# Nanobody variants against the heme-degrading monooxygenase HmoA

A surface rich in charged and polar side chains is awkward to bind, because any group that is buried gives up its contacts with water and needs something in return. This site on HmoA from Variovorax poses that problem, mixing lysine, arginines and acidic residues with a few nonpolar groups across helices, strands and loops.

Target sequence: MIKHIVMWKLRGETPEQRRQNAGQLAESFHSLRGRIPGLLHLEIGIDTSGVDYACDVVLYSEFASQADLEAYASHPEHLRVKREVGNLRIARHQVDYFTTRLAA

Starting nanobody sequence: QLQLVESGGGLVQAGGSMRLSCAASGTYDIDAAGWHRQAPGKQRELVARIVRDRTKYDDSVKGRFTISRDNTKNTVYLQMNSLKVEDTAVYYCAADLDNDKRTRYDVFPYWGQGTQVTVSS

Modelled complex:
């Protein structure tokens, strides 16, 4: 299993505008549920800390395999989400890592 | 919305040169861009790609074609030299604003309408 975690800073002159933009981004990414092979978990988090070094939003996702993550990157539904989000994302920070999730 | 508009296509004699331009709307930082072409009855194929500071070319055009961009004009170029009849195709500009490097090199979220290039013998 691979964890794909991406944090973005978003366009917006005020914290309220950035929160509204994060909500729009979240709706677009949530629309991927059930449409992406191998996507096991998808979560969009909106920052509540408000510190000056925080990003505005995080995508937390889990994929069954590296191959599933690679297919997702080029998937037509993901490309649709990219077009919907447009230029809202102005900075990107990312961590991907492999982990073994054992049955609880 | 990002919109891409190609220009500079037309009729050119074999051995000649032509420069294609792709203007991007707005003030976007284009992360990745590419030129693709589709000849009659064939699949669309990547011709050249630029990702930040790296370029890649199809073997059939290496040494003859050059992809470049001017971020101050938000424009991507394809300089085509020593043109051959086999280069006849519709040429499409493509772009990505937040390219995940795992995305296949020939897959882009934004595409232009294309411009015809016809090379006569």
């Amino acid at each position: 299993m691979i964890k794909h975690i991406v944090m973005w800073k978003l366009r917006g002159e005020t914290p309220e505008q950035r929160r509204q933009n994060a909500g729009q981004l979240a709706e677009s990414f949530h629309s991927l549920r059930g449409r992406i092979p191998g996507l096991l978990h998808l979560e969009i988090g909106i920052d509540t800390s408000g510190v000056d070094y925080a990003c505005d939003v995080v995508l937390y996702s889990e994929f069954a395999s590296q191959a599933d993550l690679e297919a997702y990157a080029s998937h037509p539904e993901h490309l649709r989400v990219k077009r919907e989000v447009g230029n809202l994302r102005i900075a990107r920070h990312q961590v991907d890592y492999f982990t073994t999730r054992l049955a609880a | 919305q990002l919109q891409l508009v190609e220009s500079g296509g037309g009729l050119v004699q074999a051995g000649g040169s032509m420069r294609l331009s792709c203007a991007a709307s707005g003030t976007y930082d284009i992360d990745a861009a590419g030129w693709h072409r589709q000849a009659p009855g064939k699949q669309r194929e990547l011709v050249a790609r630029i990702v930040r500071d790296r370029t890649k070319y199809d073997d059939s055009v290496k040494g003859r074609f050059t992809i470049s961009r001017d971020n101050t004009k938000n424009t991507v170029y394809l300089q085509m030299n020593s043109l051959k009849v086999e280069d006849t195709a519709v040429y499409y500009c493509a772009a990505d604003l937040d390219n995940d490097k795992r995305t296949r090199y020939d897959v882009f979220p934004y595409w232009g309408q294309g411009t015809q290039v016809t090379v006569s013998s």

Every structure and effect on binding described here came from computation rather than experiment. Residues are numbered sequentially along each chain, without an antibody numbering scheme. The starting nanobody met the target mainly through its third complementarity-determining loop (CDR3), with a small contribution from the first (CDR1). Each design was built from, and compared with, the best so far, called the reference.

Design 1. The modelled interface after P109Y was less stable, so the start remained the reference. Pro109 in CDR3 had rested against target Leu79 and Lys82, with its backbone hydrogen-bonded to Arg83. The variant could not be placed reliably; tyrosine may have been too bulky, or the loop may have needed proline's rigidity.

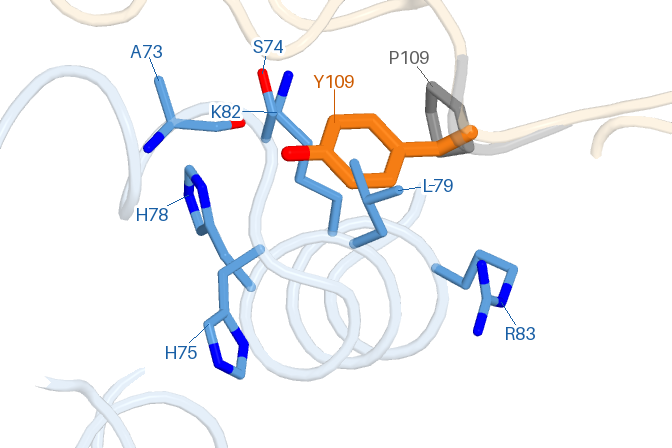
P109Y is laid onto the reference pose near target Leu79, Lys82 and Arg83, with the old side chain gray, the new one orange and target residues blue. In every panel, a dashed line is a polar contact in that particular model; the discussion ignores those that don't recur across predictions.

Design 2. P109I was tried at the same position. Predicted affinity worsened, and the substitution was dropped. Again no dependable pose emerged. Isoleucine is nonpolar and smaller than tyrosine, which suggested that hydrophobicity alone could not replace proline's compact ring.

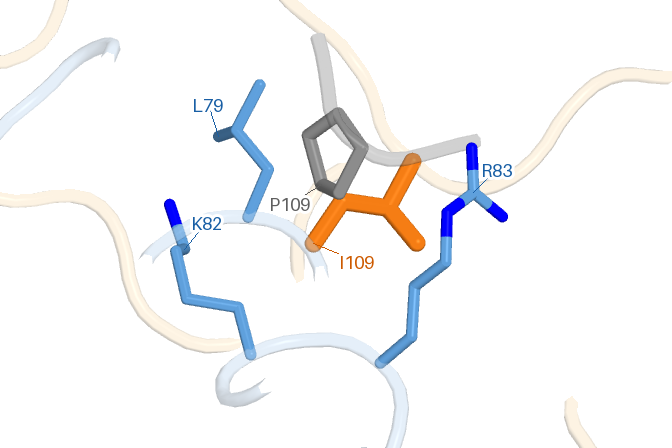
P109I is shown with target Leu79, Lys82 and Arg83.

Design 3. The main point about N99Y was that it strengthened the predicted interaction, making this design the reference. Both asparagine and tyrosine at this CDR3 position only grazed target Lys82, and binder Pro109 lost its packing against that lysine. These contacts did not explain the gain.

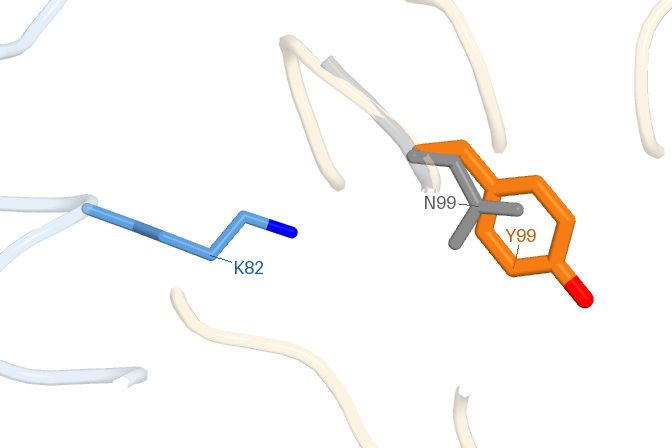
N99Y is shown beside target Lys82.

Design 4. After D96K, the interface was predicted to be far less stable, and the change was discarded. The binder's Asp96, in CDR3, had formed a salt bridge with target Lys82. Reversing its charge presumably replaced attraction with repulsion, although no trustworthy pose was available to show it.

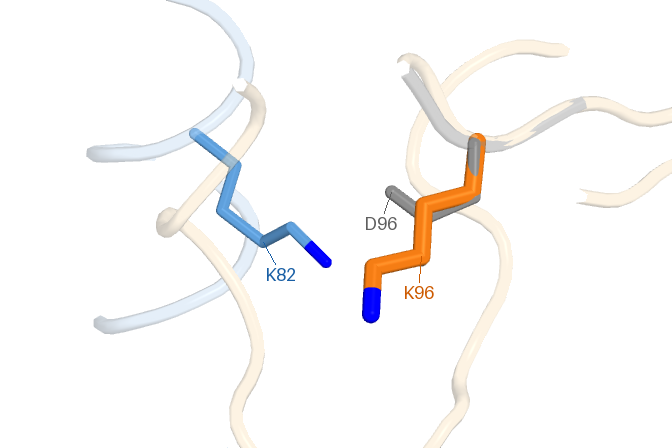
D96K is laid onto the reference pose beside target Lys82.

Design 5. D98N and Y99P were made together. Computed affinity fell sharply, the pose became uncertain, and neither was kept. Binder Asp98 had formed salt bridges with target Arg89 and Arg92, plus a backbone hydrogen bond to Lys82. Asparagine lacks the charge for those bridges, while proline could have distorted CDR3, so either might have been responsible.

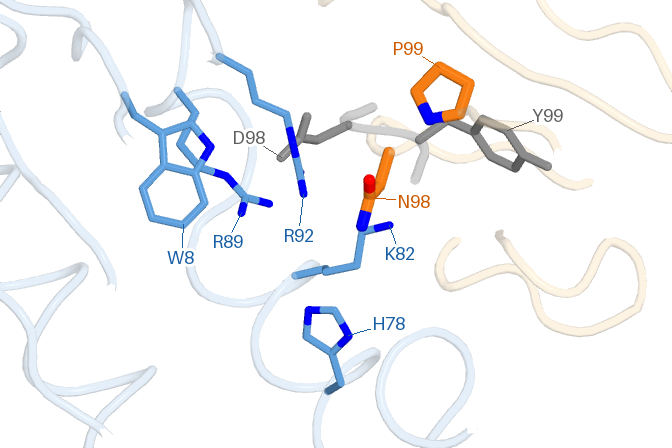
D98N and Y99P are laid onto the reference pose near target Trp8, Lys82, Arg89 and Arg92.

Design 6. Y28N, in CDR1, left the predicted interaction about the same, and the reference stood. Asparagine retained tyrosine's packing against target Asn87 and added a hydrogen bond to it, while binder Tyr110 gained one to the backbone of target Lys82. Such bonds may gain little when they merely replace bonds to water.

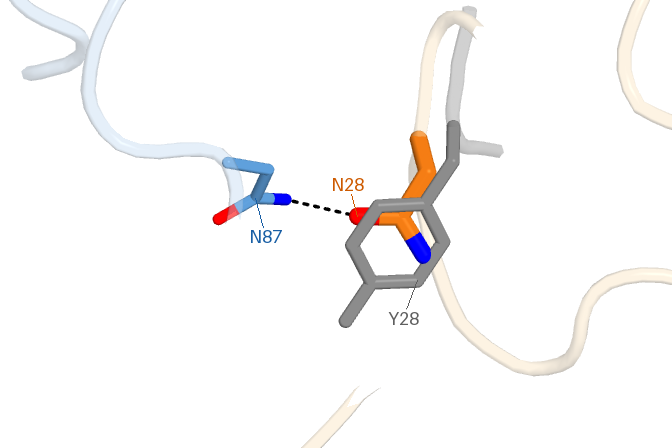
Y28N is shown beside target Asn87.

Design 7. With Y99W, the modelled interface was about as stable as before, so Tyr99 stayed. Tryptophan, like tyrosine, scarcely reached target Lys82, and its larger ring apparently found nothing more to cover.

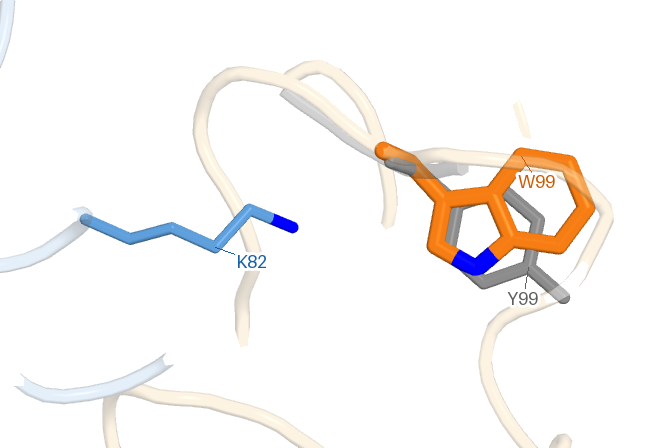
Y99W is shown beside target Lys82.

Design 8. Next came R102Y in CDR3. Predicted affinity improved, and this design became the reference. Arginine had lain against target Leu69 and Glu70 and formed a salt bridge with the target's Asp96. Tyrosine kept the packing and made a hydrogen bond to that aspartate instead. Its ring may have covered the patch at a lower cost in flexibility and lost hydration.

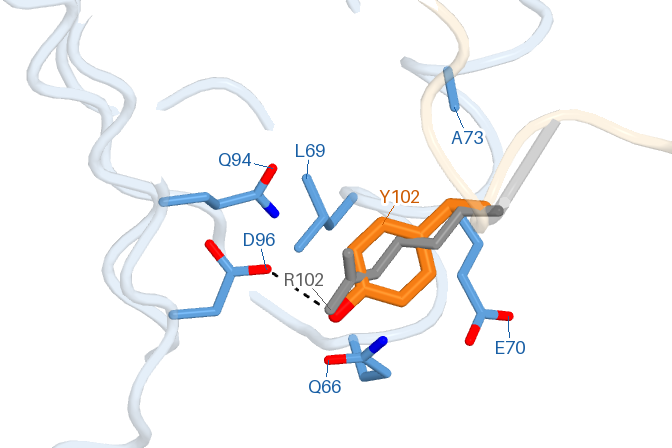
R102Y is shown with target Gln66, Leu69, Glu70 and Asp96.

Design 9. The point to take from D96Y was that it greatly weakened the predicted interaction; it was not retained. Tyrosine could not supply the salt bridge to target Lys82, and no reliable pose was found. Since neutral and positive replacements both fared badly, the negative charge probably mattered, though both were also larger than aspartate.

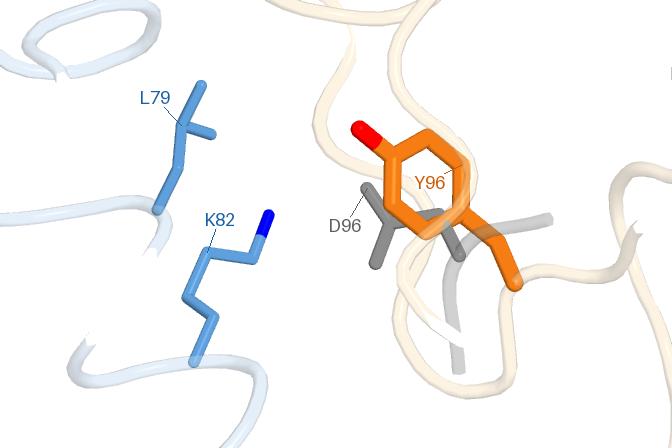
D96Y is shown with target Leu79 and Lys82.

Design 10. After L97D and Y110E in CDR3, the computed interface was less stable, and both were dropped. Leu97 had packed against target Gly86 and Asn87, and Tyr110 against target Arg83. The acidic replacements only brushed these residues, though the backbone of binder Thr27 gained a hydrogen bond to target Arg11. Extra negative charge apparently did not repay the lost packing.

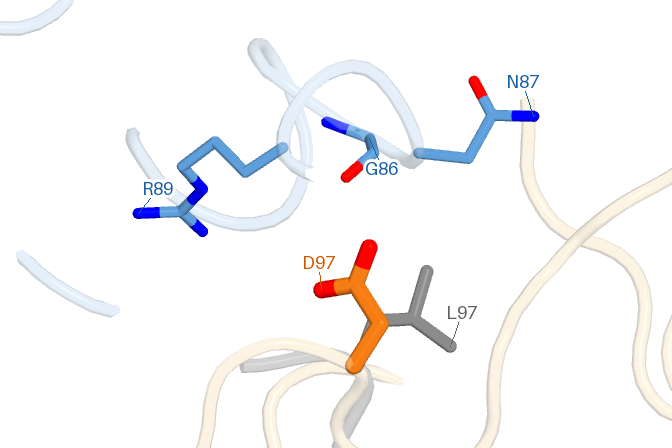
L97D is shown with target Gly86, Asn87 and Arg89.

Design 11. F108I was made alone. Expected affinity dropped steeply, with no dependable pose, so Phe108 stayed. This CDR3 residue had hardly touched target Leu79, and the contacts did not account for the loss. Its ring may instead have supported the shape of the loop.

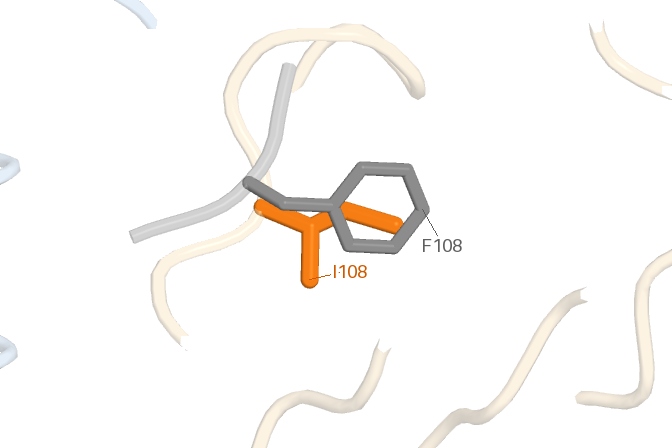
F108I is shown with no target residue close enough to be drawn.

Design 12. Together, L97Y and D100N weakened the predicted interaction and were set aside. Tyr97 still packed against target Gly86 but no longer against Asn87. Binder Asp100 had formed a salt bridge with target Arg92, whereas neutral Asn100 only skimmed His4, Ala73 and Arg92. Either loss could have contributed.

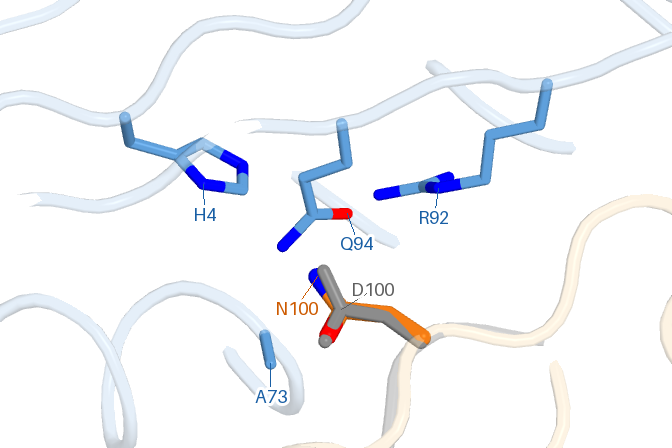
D100N is shown with target His4, Ala73, Arg92 and Gln94.

Design 13. The interface after Y99H was predicted to be about as stable as before, leaving the reference unchanged. Histidine made the same marginal contact with target Lys82. Three different aromatic rings had now performed alike, suggesting that no precise fit was involved.

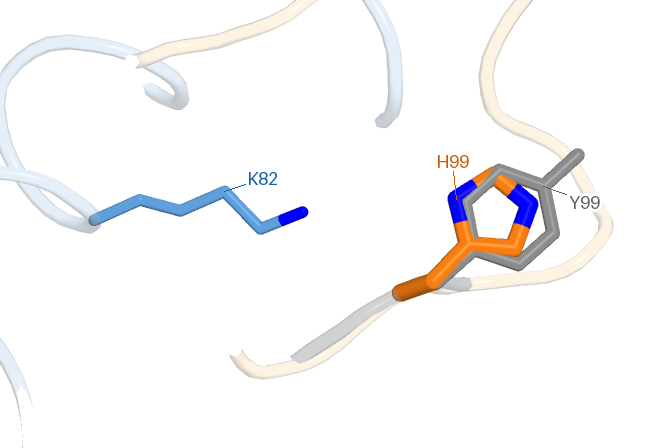
Y99H is shown beside target Lys82.

Design 14. Y99D was paired with Y110R. Predicted affinity worsened greatly, the binder could not be placed with confidence, and neither was kept. Arg110 would have put positive charge near target Arg83, where tyrosine had packed. Asp99 removed a ring that made little contact with target Lys82 but had helped earlier, so the blame could not be assigned.

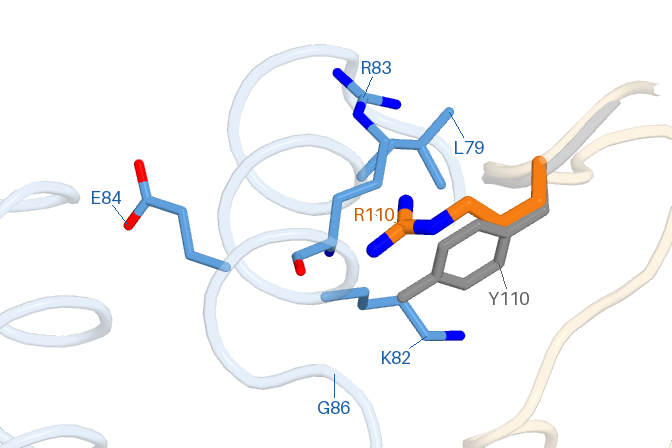
Y110R is laid onto the reference pose near target Lys82, Arg83 and Glu84.

Design 15. The combined effect of Y102T and Y110Q was a much weaker predicted interaction with no reliable pose, so both tyrosines stayed. Threonine was probably too short to cover target Leu69 and Glu70 and reach Asp96, while glutamine offered no ring to lie against target Arg83. Their separate effects were unknown.

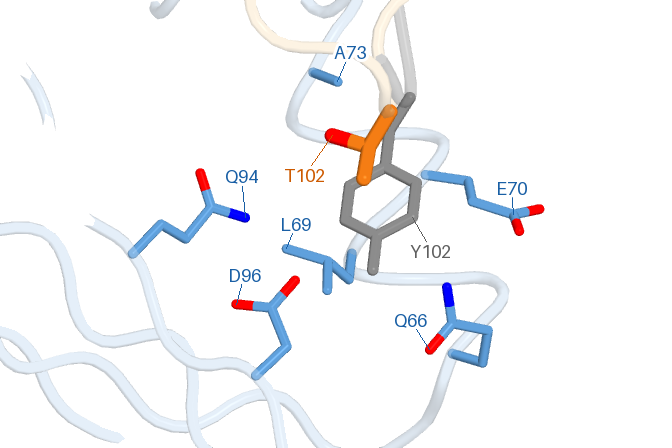
Y102T is shown with target Leu69, Glu70 and Asp96.

Design 16. With Y102F and F108I, the modelled interface was far less stable and its pose uncertain; both were discarded. Phenylalanine lacks the hydroxyl that Tyr102 could offer to target Asp96. However, F108I alone had already caused a large loss, so this design revealed little about that hydrogen bond.

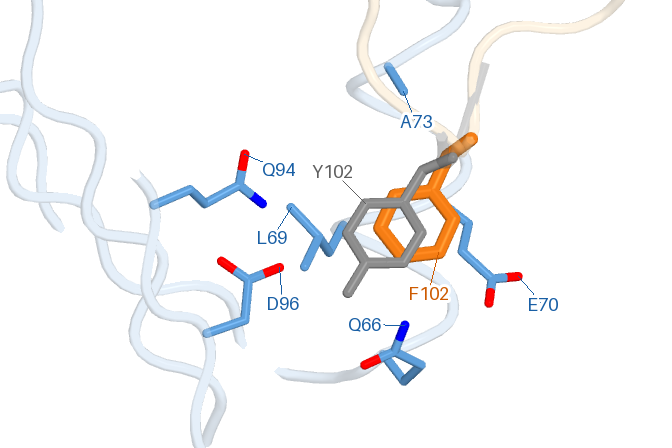
Y102F is shown with target Leu69, Glu70 and Asp96.

Design 17. D31E in CDR1 accompanied R104K in CDR3. Computed affinity worsened, and the reference stood. Neither acid at position 31 contacted the target steadily, and Lys104 preserved arginine's packing and backbone hydrogen bond with target Ser74. The contacts left the cost of these charge-conserving changes unexplained.

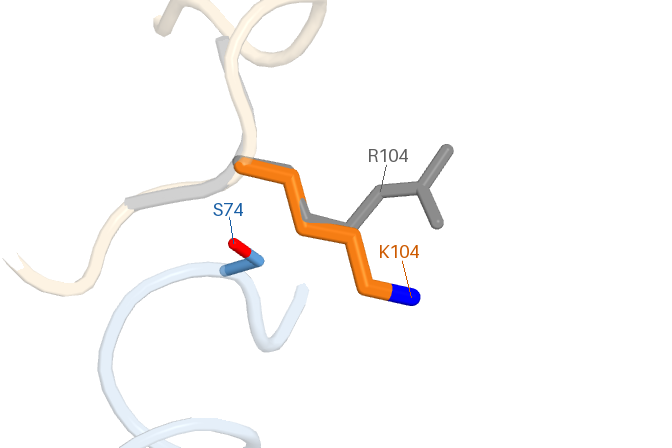
R104K is shown beside target Ser74.

Design 18. The thing to know about K101P with V107A was that the pair greatly strengthened the predicted interaction, giving a new reference. In CDR3, Lys101 had made no steady contact, whereas Pro101 packed against target Gln94. Ala107 kept valine's contact with target Ser74 but lost Leu79. Binder Asp100 gained packing against target His78 and a salt bridge with Lys82, while binder Tyr102 lost its hydrogen bond to target Asp96. A stiffer, less crowded loop may have seated better, but neither substitution could be credited alone.

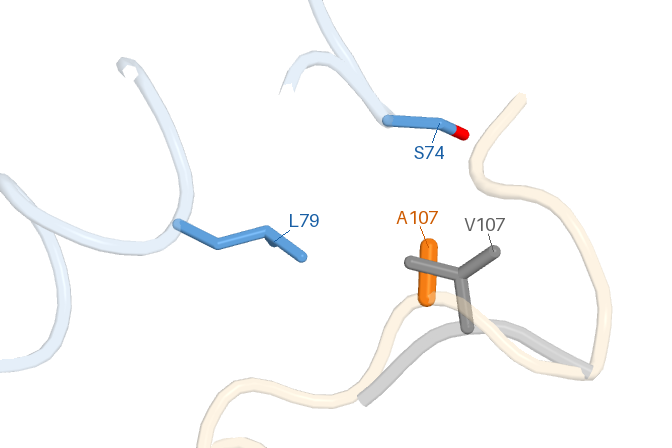
V107A is shown with target Ser74 and Leu79.

Design 19. When P109Y was repeated on this reference, the predicted interface was far less stable, and proline was retained. Pro109 had been lying against target Lys82 and Arg83, and tyrosine again yielded no credible pose. The altered loop apparently still depended on proline's size or rigidity.

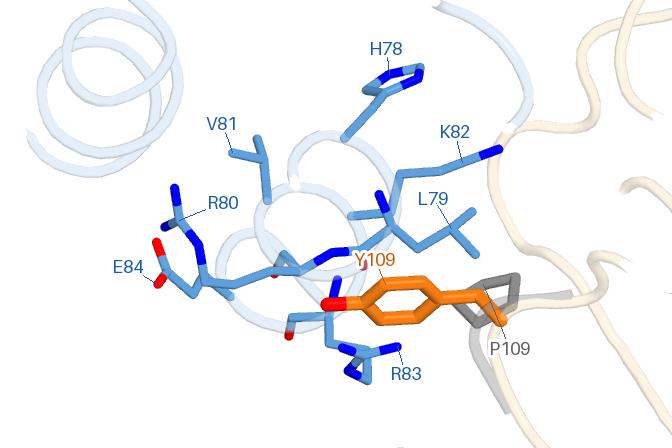
P109Y is laid onto the reference pose near target Leu79, Lys82 and Arg83.

Design 18 was the best overall. It carried N99Y, K101P, R102Y and V107A, had a confidently modelled interface, and was predicted to bind far better than the start.

Final nanobody sequence: QLQLVESGGGLVQAGGSMRLSCAASGTYDIDAAGWHRQAPGKQRELVARIVRDRTKYDDSVKGRFTISRDNTKNTVYLQMNSLKVEDTAVYYCAADLDYDPYTRYDAFPYWGQGTQVTVSS

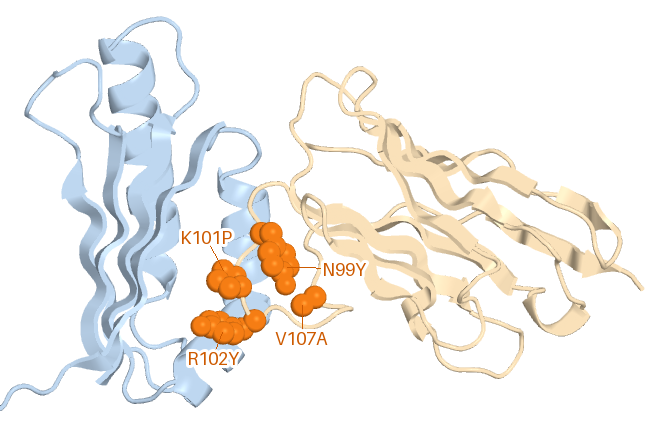
The final complex is shown with the target pale blue, the binder pale orange and the side chains that differ from the start as orange spheres.

The predictions favored a CDR3 with acidic side chains placed against the target's basic residues. In the best design, binder Asp96 paired with target Lys82, Asp98 with target Arg89 and Arg92, and Asp100 with target Lys82 and Arg92. Asp98 also hydrogen-bonded to target Trp8. The evidence was clearest for position 96, since the other two were changed only in pairs.

Around these charges, the models favored Tyr102, packed against target Leu69 and Glu70 and hydrogen-bonded to Gln66, along with Leu97 against target Gly86 and Asn87, Arg104 against target Ser74, and Tyr110 against target Arg83. They also favored residues that probably shaped the loop: Phe108, Pro109, and Pro101 together with Ala107. Binder position 99 accepted tyrosine, tryptophan or histidine, and position 28 accepted tyrosine or asparagine. The predictions argued against removing the CDR3 aspartates at 96, 98 and 100, exchanging the packing residues at 97 and 110 for charged ones, replacing Pro109 with a bulkier residue, or treating Phe108 as dispensable because it made so little contact.